# Fitting a nanobody to a cysteine-rich CPCC domain

A helical aspartate lies among valine, methionine and leucine side chains, a negative charge on an otherwise greasy stretch. It belongs to our target, a cysteine-rich CPCC domain-containing protein from Paenibacillaceae.

Target sequence, possibly one domain of the protein: MGYICPVCGYDELEKQPYDEKGNESFEICVCCSFEFGVDDMLYTFETYRMEWLSNGAKWLFDTRRSGNWNADEQLKNIDRIKPMYIPYHRPPKP

Starting nanobody: EVQLVESGGGQVETGGSLRLSCQASGSISIFRVLAWFRQRPGKEREFVATIDTRDGSTTYGSSVKGRFTISRDNAKSTVYLQMNSLKPEDTAVYYCYAKFLPLRSWGQGTQVTVSS

Predicted starting complex, target first:
Amino acid sequence: MGYICPVCGYDELEKQPYDEKGNESFEICVCCSFEFGVDDMLYTFETYRMEWLSNGAKWLFDTRRSGNWNADEQLKNIDRIKPMYIPYHRPPKP
Amino acid sequence: EVQLVESGGGQVETGGSLRLSCQASGSISIFRVLAWFRQRPGKEREFVATIDTRDGSTTYGSSVKGRFTISRDNAKSTVYLQMNSLKPEDTAVYYCYAKFLPLRSWGQGTQVTVSS
Repeated sequence: MGYICPVCGYDELEKQPYDEKGNESFEICVCCSFEFGVDDMLYTFETYRMEWLSNGAKWLFDTRRSGNWNADEQLKNIDRIKPMYIPYHRPPKP
Repeated sequence: EVQLVESGGGQVETGGSLRLSCQASGSISIFRVLAWFRQRPGKEREFVATIDTRDGSTTYGSSVKGRFTISRDNAKSTVYLQMNSLKPEDTAVYYCYAKFLPLRSWGQGTQVTVSS
């Protein structure tokens, strides 16, 4: 069972991005490369997503990408995220 | 692919100042965001400062706001952290961070020690 990246919709994260107390996992999404506890201090999820998409939706570890992968289909997974994935603290403004 | 190298760390008295530099192996204008983090002994890495390279806007961690200033020099491919009014609790390894999506780079860190 995997967790969903709130940035790009990758659905096999090994750890929940934030626990119920809001502690960051420091996991790095193998797809969009967002690090929970680092990049969330620098970006909102939306601003990172927009930048990632504008750069061609490239994978951090491209060998993990399936041959039929589609960013728009993956992004739909974000709608399935339960509220407890959202951090207790707000990211700093850019 | 892009390497970051910090310098300028060292020992300084409480109330003193230091300026850290972070040299990139390529142009820093390709990054959207440049940042400094630090790791105090026995603590998790924490946010210090960030600068948006497109509009120059800056954001600071609450413990350093008003004392630290992030800046950059695009011609030298360098990011700076000016640290004033230093306190013993500012003692940490300071790390430069840059992101060129999907790639990310951390520097190796530079030690800052603030003595009483």

Every structure and every change in binding here comes from computation, not experiment. Numbering runs sequentially along each chain rather than by an antibody scheme.

The aspartate is the target's D39. At the start, the binder's CDR3 loop reaches it with Y97 and K99, while CDR1, CDR2 and framework side chains gather around the target's L42. Each candidate is compared with the parent, the best design so far.

## L101R

Problem: Is complex formation predicted to be favoured or disfavoured by L101R?

Solution: Strongly disfavoured. The parent's L101, in CDR3, rests against the target's Y48, E51 and W52. With arginine, no reliable binding geometry emerges. Despite the nearby glutamate, this largely aromatic patch probably suits a compact hydrophobic side chain better.

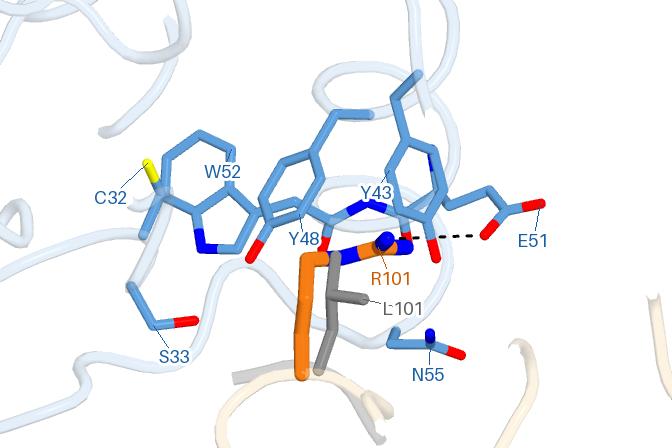
L101R near the target's Y48, E51 and W52, with the old side chain gray, the new one orange and target residues blue. Dashes in these pictures mark polar contacts in a single prediction; the discussion ignores those that don't recur across predictions.

## Y97W/L103K

Problem: What is the predicted effect of Y97W/L103K on binding?

Solution: Negative, and heavily so. The binder's Y97 lies against the target's V38 and L42 and hydrogen-bonds to D39, while the binder's L103 only grazes the target's L60. The candidate cannot be placed with confidence. Tryptophan may be too bulky, but the lysine could share the blame.

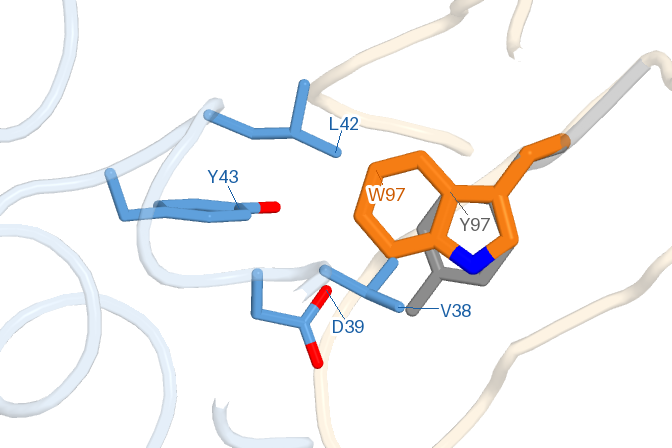
Y97W, overlaid on the parent's pose, beside the target's V38, D39 and L42.

## V33F/L103F

Problem: Is the predicted effect of V33F/L103F on affinity enhancing, neutral or detrimental?

Solution: Enhancing. In CDR1, F33 meets the target's L42 and Y43 as valine did, perhaps covering them more fully, while F103 still only brushes the target's L60. The binder's F37 gains contact with the target's M41, and K99 loses a hydrogen bond to the target's S33. The pair shares the credit and is carried forward.

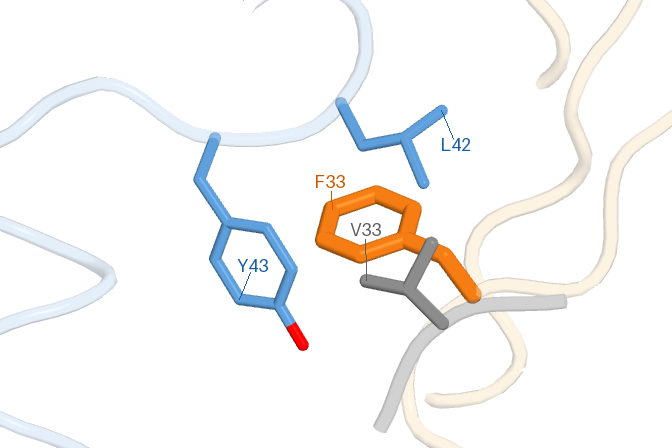
V33F beside the target's L42 and Y43.

## K99P/P102Y

Problem: With K99P/P102Y, should we expect the binder to improve?

Solution: No, expect a decline. The binder's K99 forms a salt bridge with the target's D39 and hydrogen-bonds to Y48 and the S33 backbone. Proline can do neither, and instead touches the target's L42 and Y43. The binder's Y102 gives up proline's backbone bond to the target's S33 and reaches W52 and K58. The pose shifts, and the new contacts apparently fail to compensate.

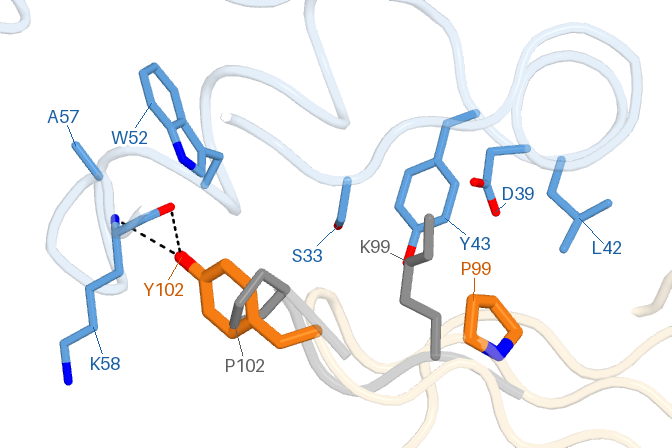
K99P/P102Y with the target's S33, D39, L42, Y43, W52 and K58.

## R32E/K99V

Problem: After R32E/K99V, does predicted binding go down?

Solution: No, it stays about level. The binder loses the salt bridges from R32 to the target's E51 and from K99 to D39, and E32 brings like charge near E51. However, E32, V99 and L101 all find the target's Y43, and new hydrogen bonds reach its S33 and N55. These may offset the losses. The parent stays.

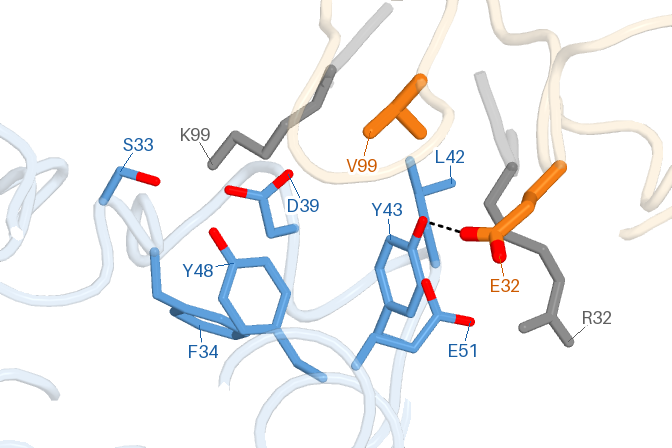
R32E/K99V with the target's D39, Y43, Y48 and E51.

## R32Q/Y97V

Problem: Should R32Q/Y97V be considered a predicted downgrade?

Solution: Yes, a large one, with no trustworthy pose. Glutamine lacks the charge that pairs the binder's R32 with the target's E51, and valine lacks Y97's ring and hydroxyl. Since the previous candidate tolerates losing R32, suspicion leans toward Y97V, without proof.

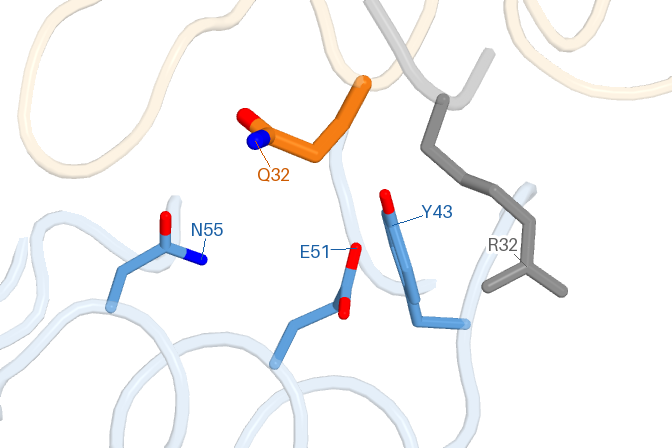
R32Q near the target's Y43, E51 and N55.

## K99R

Problem: Does K99R favour or disfavour the modelled complex?

Solution: It favours it. Arginine keeps lysine's links to the target's D39, Y48 and S33 backbone and adds a hydrogen bond to S33, plausibly because its guanidinium can serve several acceptors at once. The binder's R104 now also reaches the target's D39 and S33, and F100 meets E51, though P102 loses its backbone bond. K99R joins the parent.

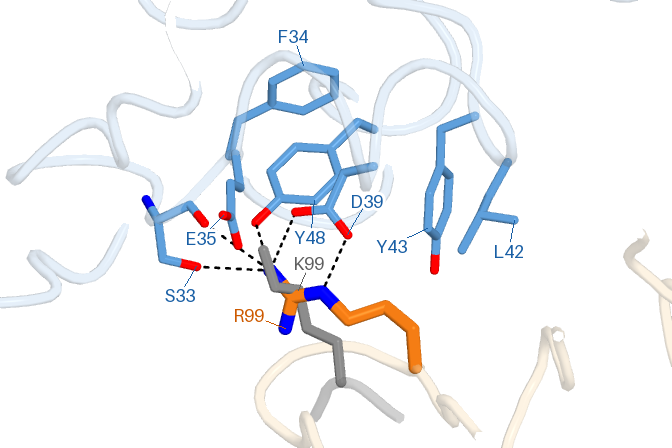
K99R among the target's S33, D39 and Y48.

## F33T/F100N

Problem: What is the computed effect of F33T/F100N on binding?

Solution: Sharply negative. The binder's T33 still touches the target's L42 and Y43 and even hydrogen-bonds to Y43. N100 loses phenylalanine's contact with the target's E51 and finds no lasting replacement. A new hydrogen bond seems poor payment for two aromatic rings.

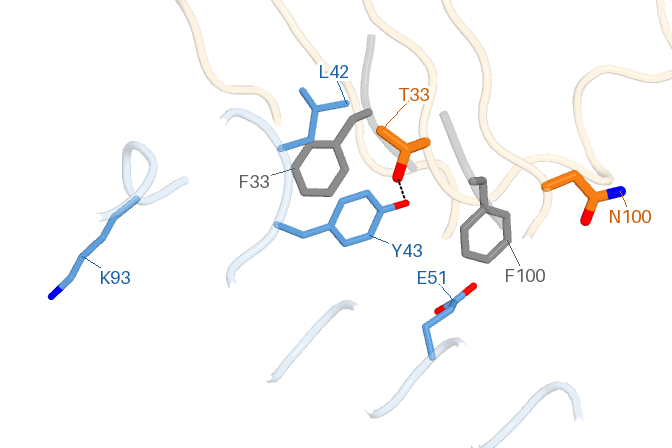
F33T/F100N near the target's L42, Y43 and E51.

## F33L

Problem: How should we classify the predicted effect of F33L on affinity?

Solution: Severely detrimental. Leucine touches the same target residues, L42 and Y43, but the binder's F100 leaves the target's E51 while A35, F37 and F47 meet L42. Hydrophobicity alone seems insufficient here, although the contacts do not explain so large a drop.

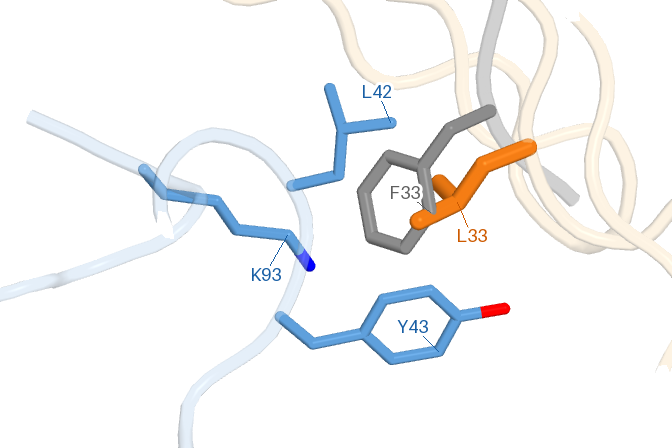
F33L beside the target's L42 and Y43.

## Y97N/R99L

Problem: Should we expect an improvement from Y97N/R99L?

Solution: No, expect a steep decline, with no dependable placement on the target. The binder's Y97 and R99 both engage the target's D39. This pair removes the ring of one and the charge of the other, and either loss could matter.

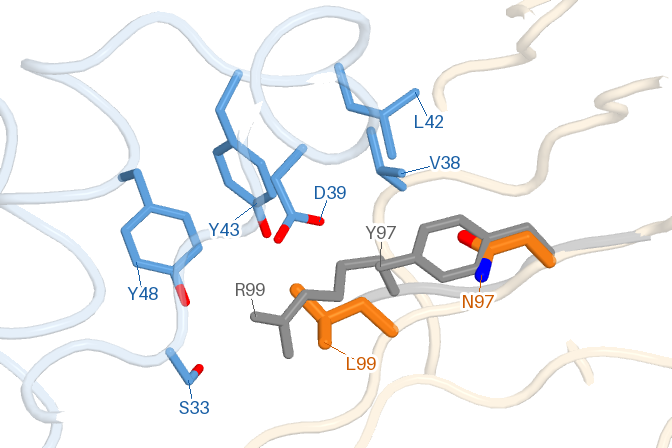
Y97N/R99L, overlaid on the parent's pose, near the target's S33, V38, D39, L42 and Y48.

## F33V

Problem: Does predicted binding fall after F33V?

Solution: Yes, it falls. Valine retains contact with the target's L42 and Y43, but the binder's F100 again leaves the target's E51. Because F103 remains in place, this reversal isolates position 33 and suggests that its ring contributes in its own right.

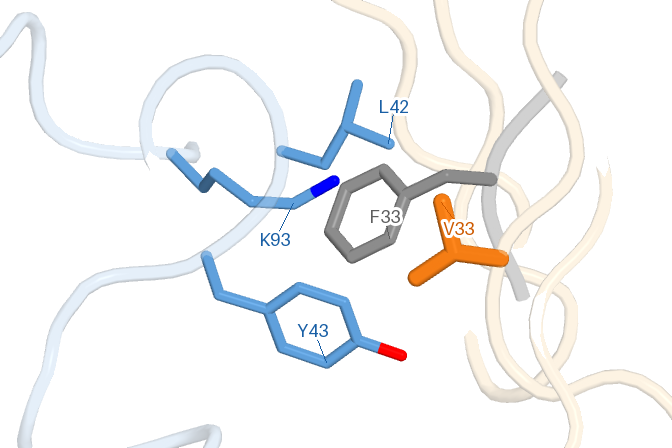
F33V beside the target's L42 and Y43.

## R104L

Problem: Is R104L a predicted downgrade from the parent?

Solution: Yes, a downgrade. In CDR3, R104 forms a salt bridge with the target's D39 and hydrogen-bonds to the S33 backbone. Leucine holds no persistent contact, presumably because it is shorter and offers these polar partners nothing.

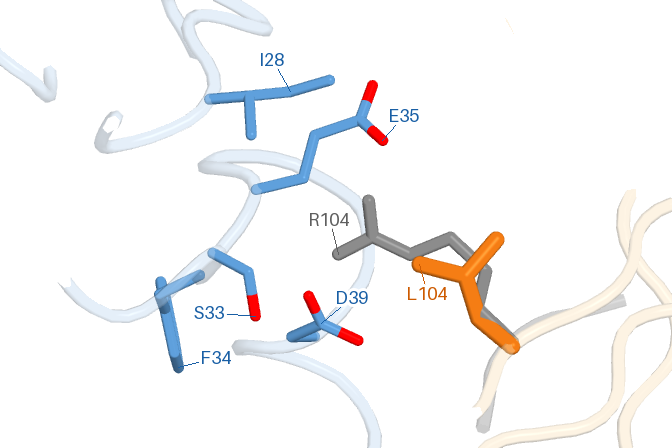
R104L near the target's S33, E35 and D39.

## F33T

Problem: Is complex formation predicted to be favoured by F33T alone?

Solution: No, disfavoured. Threonine again touches the target's L42 and hydrogen-bonds to Y43, and the binder's F100 loses the target's E51. Phenylalanine may help position that CDR3 ring. The decline is milder than with F33T/F100N, implying that F100N carries its own cost in that pair.

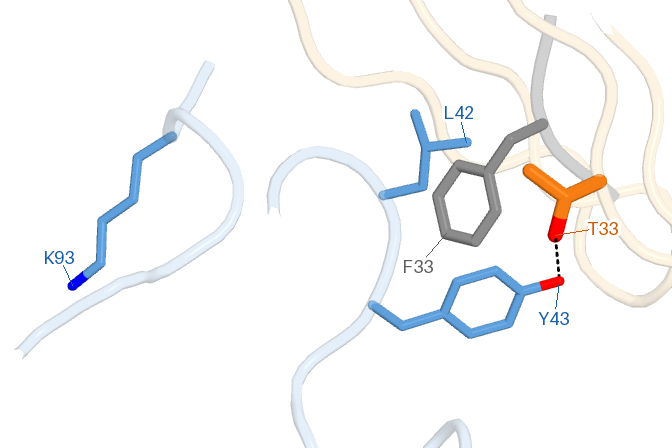
F33T beside the target's L42 and Y43.

## R99Y

Problem: How does R99Y affect computed binding?

Solution: Negatively, by a wide margin, and the pose becomes uncertain. Tyrosine cannot reproduce arginine's salt bridge to the target's D39. Charge may not be the whole story, since valine is tolerated alongside R32E; a rigid ring may also fit badly near the target's S33 and Y48.

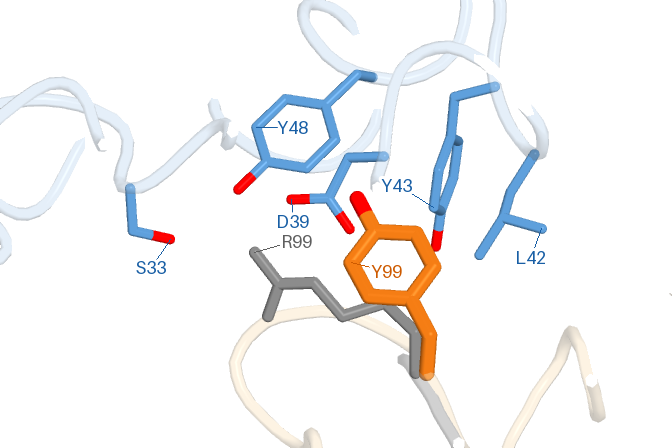
R99Y, overlaid on the parent's pose, among the target's S33, D39 and Y48.

## Y97N

Problem: Is Y97N alone predicted to be enhancing, neutral or detrimental?

Solution: Detrimental. Asparagine loses tyrosine's contacts with the target's V38 and D39 and scarcely reaches L42, probably leaving hydrophobic surface poorly covered. The decline is smaller than with Y97N/R99L, so R99L appears to add damage there.

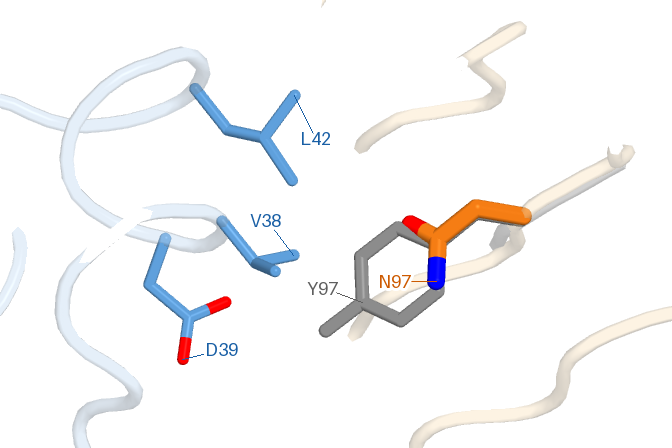
Y97N beside the target's V38, D39 and L42.

## D55G

Problem: If we introduce D55G, should we expect a better binder?

Solution: Yes, improvement is expected. Neither residue at this CDR2 position makes lasting contact with the target, although the binder's framework K65 gains a hydrogen bond to the target's P94 backbone. Glycine might relax the loop, or losing a negative charge might help near an acidic target; the contacts cannot settle it. D55G is carried forward.

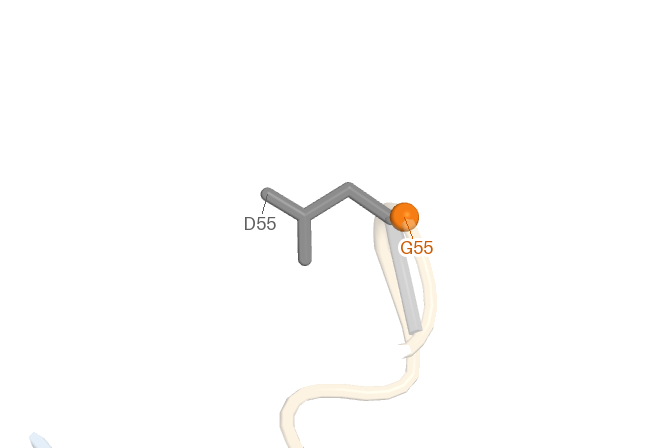
D55G, with no target residue close enough to be drawn.

## R54A/R104S

Problem: Does predicted binding weaken after R54A/R104S?

Solution: Yes, greatly. The binder's R54 only skims the target's E51, whereas R104 binds its D39 and S33. Neither replacement keeps a contact, and the binder's K65, R99 and F100 lose interactions too. The result agrees with R104L, but R54A may contribute.

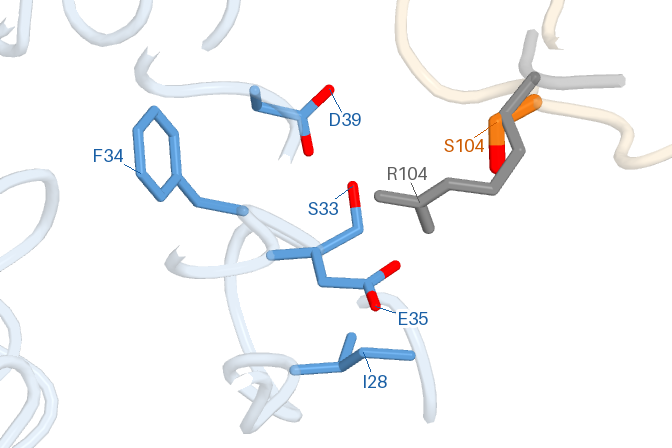
R104S near the target's S33, E35 and D39.

## P102S

Problem: Should we count P102S as a predicted downgrade?

Solution: No, essentially a lateral move. The binder's P102 hardly reaches the target's N55, and serine makes no stable contact. Neighbouring L101 loses the target's Y48 and W52 and trades its backbone bond to N55 for packing. Why this costs so little is unclear. The parent stays.

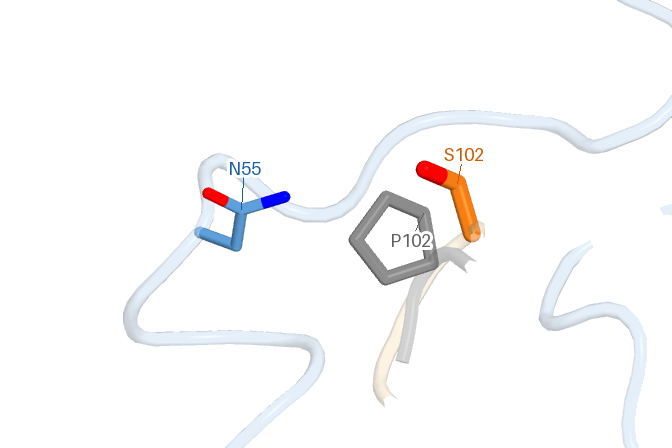
P102S near the target's N55.

## T58R/Y97F

Problem: Is the modelled complex favoured or disfavoured by T58R/Y97F?

Solution: Neither. The binder's position 58, in CDR2, remains marginal to the target's P94. F97 keeps tyrosine's packing against the target's V38 and L42 but loses the hydrogen bond to D39, while the binder's R104 gains a salt bridge to the target's E35. The ring seems to matter more than the hydroxyl, though compensation is possible. The parent stays.

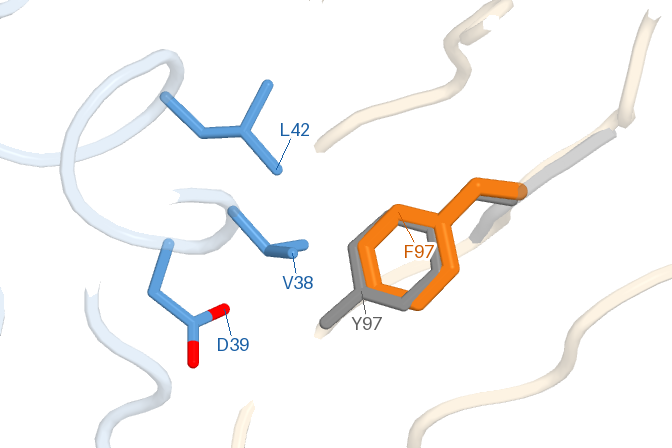
Y97F beside the target's V38, D39 and L42.

## What this target asks of a binder

The best design carries V33F/D55G/K99R/L103F. It is predicted to bind far better than the start, with a confidently modelled interface.

Final sequence: EVQLVESGGGQVETGGSLRLSCQASGSISIFRFLAWFRQRPGKEREFVATIDTRGGSTTYGSSVKGRFTISRDNAKSTVYLQMNSLKPEDTAVYYCYARFLPFRSWGQGTQVTVSS

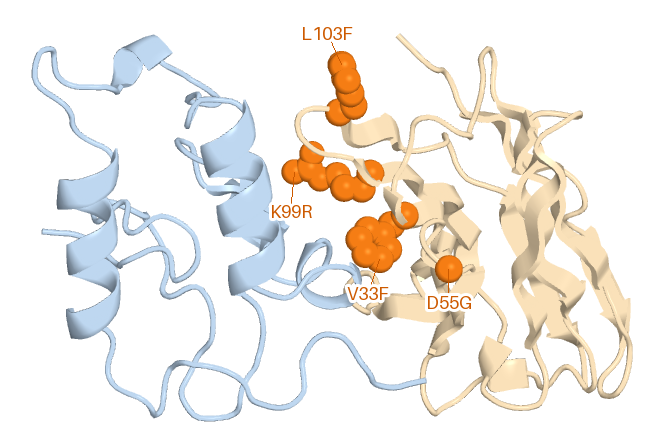
The final complex, with the target pale blue, the binder pale orange and side chains that differ from the start as orange spheres.

The predictions favour aromatic cover for the target's V38, L42 and Y43: phenylalanine at binder position 33, and tyrosine or perhaps phenylalanine at 97. The binder's F37, F47 and W106 extend that cover around the target's V38 and M41, though none is varied here.

For the target's D39 and S33, the predictions favour long, positive hydrogen-bond donors, with arginine at binder positions 99 and 104. Near the target's Y48, E51 and W52, they favour keeping the binder's hydrophobic F100 and L101. Away from direct contact, glycine beats aspartate at binder position 55, and position 102 tolerates serine.

The changes to avoid, on these predictions, are smaller side chains at binder position 33, loss of the ring at 97, tyrosine at 99, arginine at 101 and loss of arginine at 104.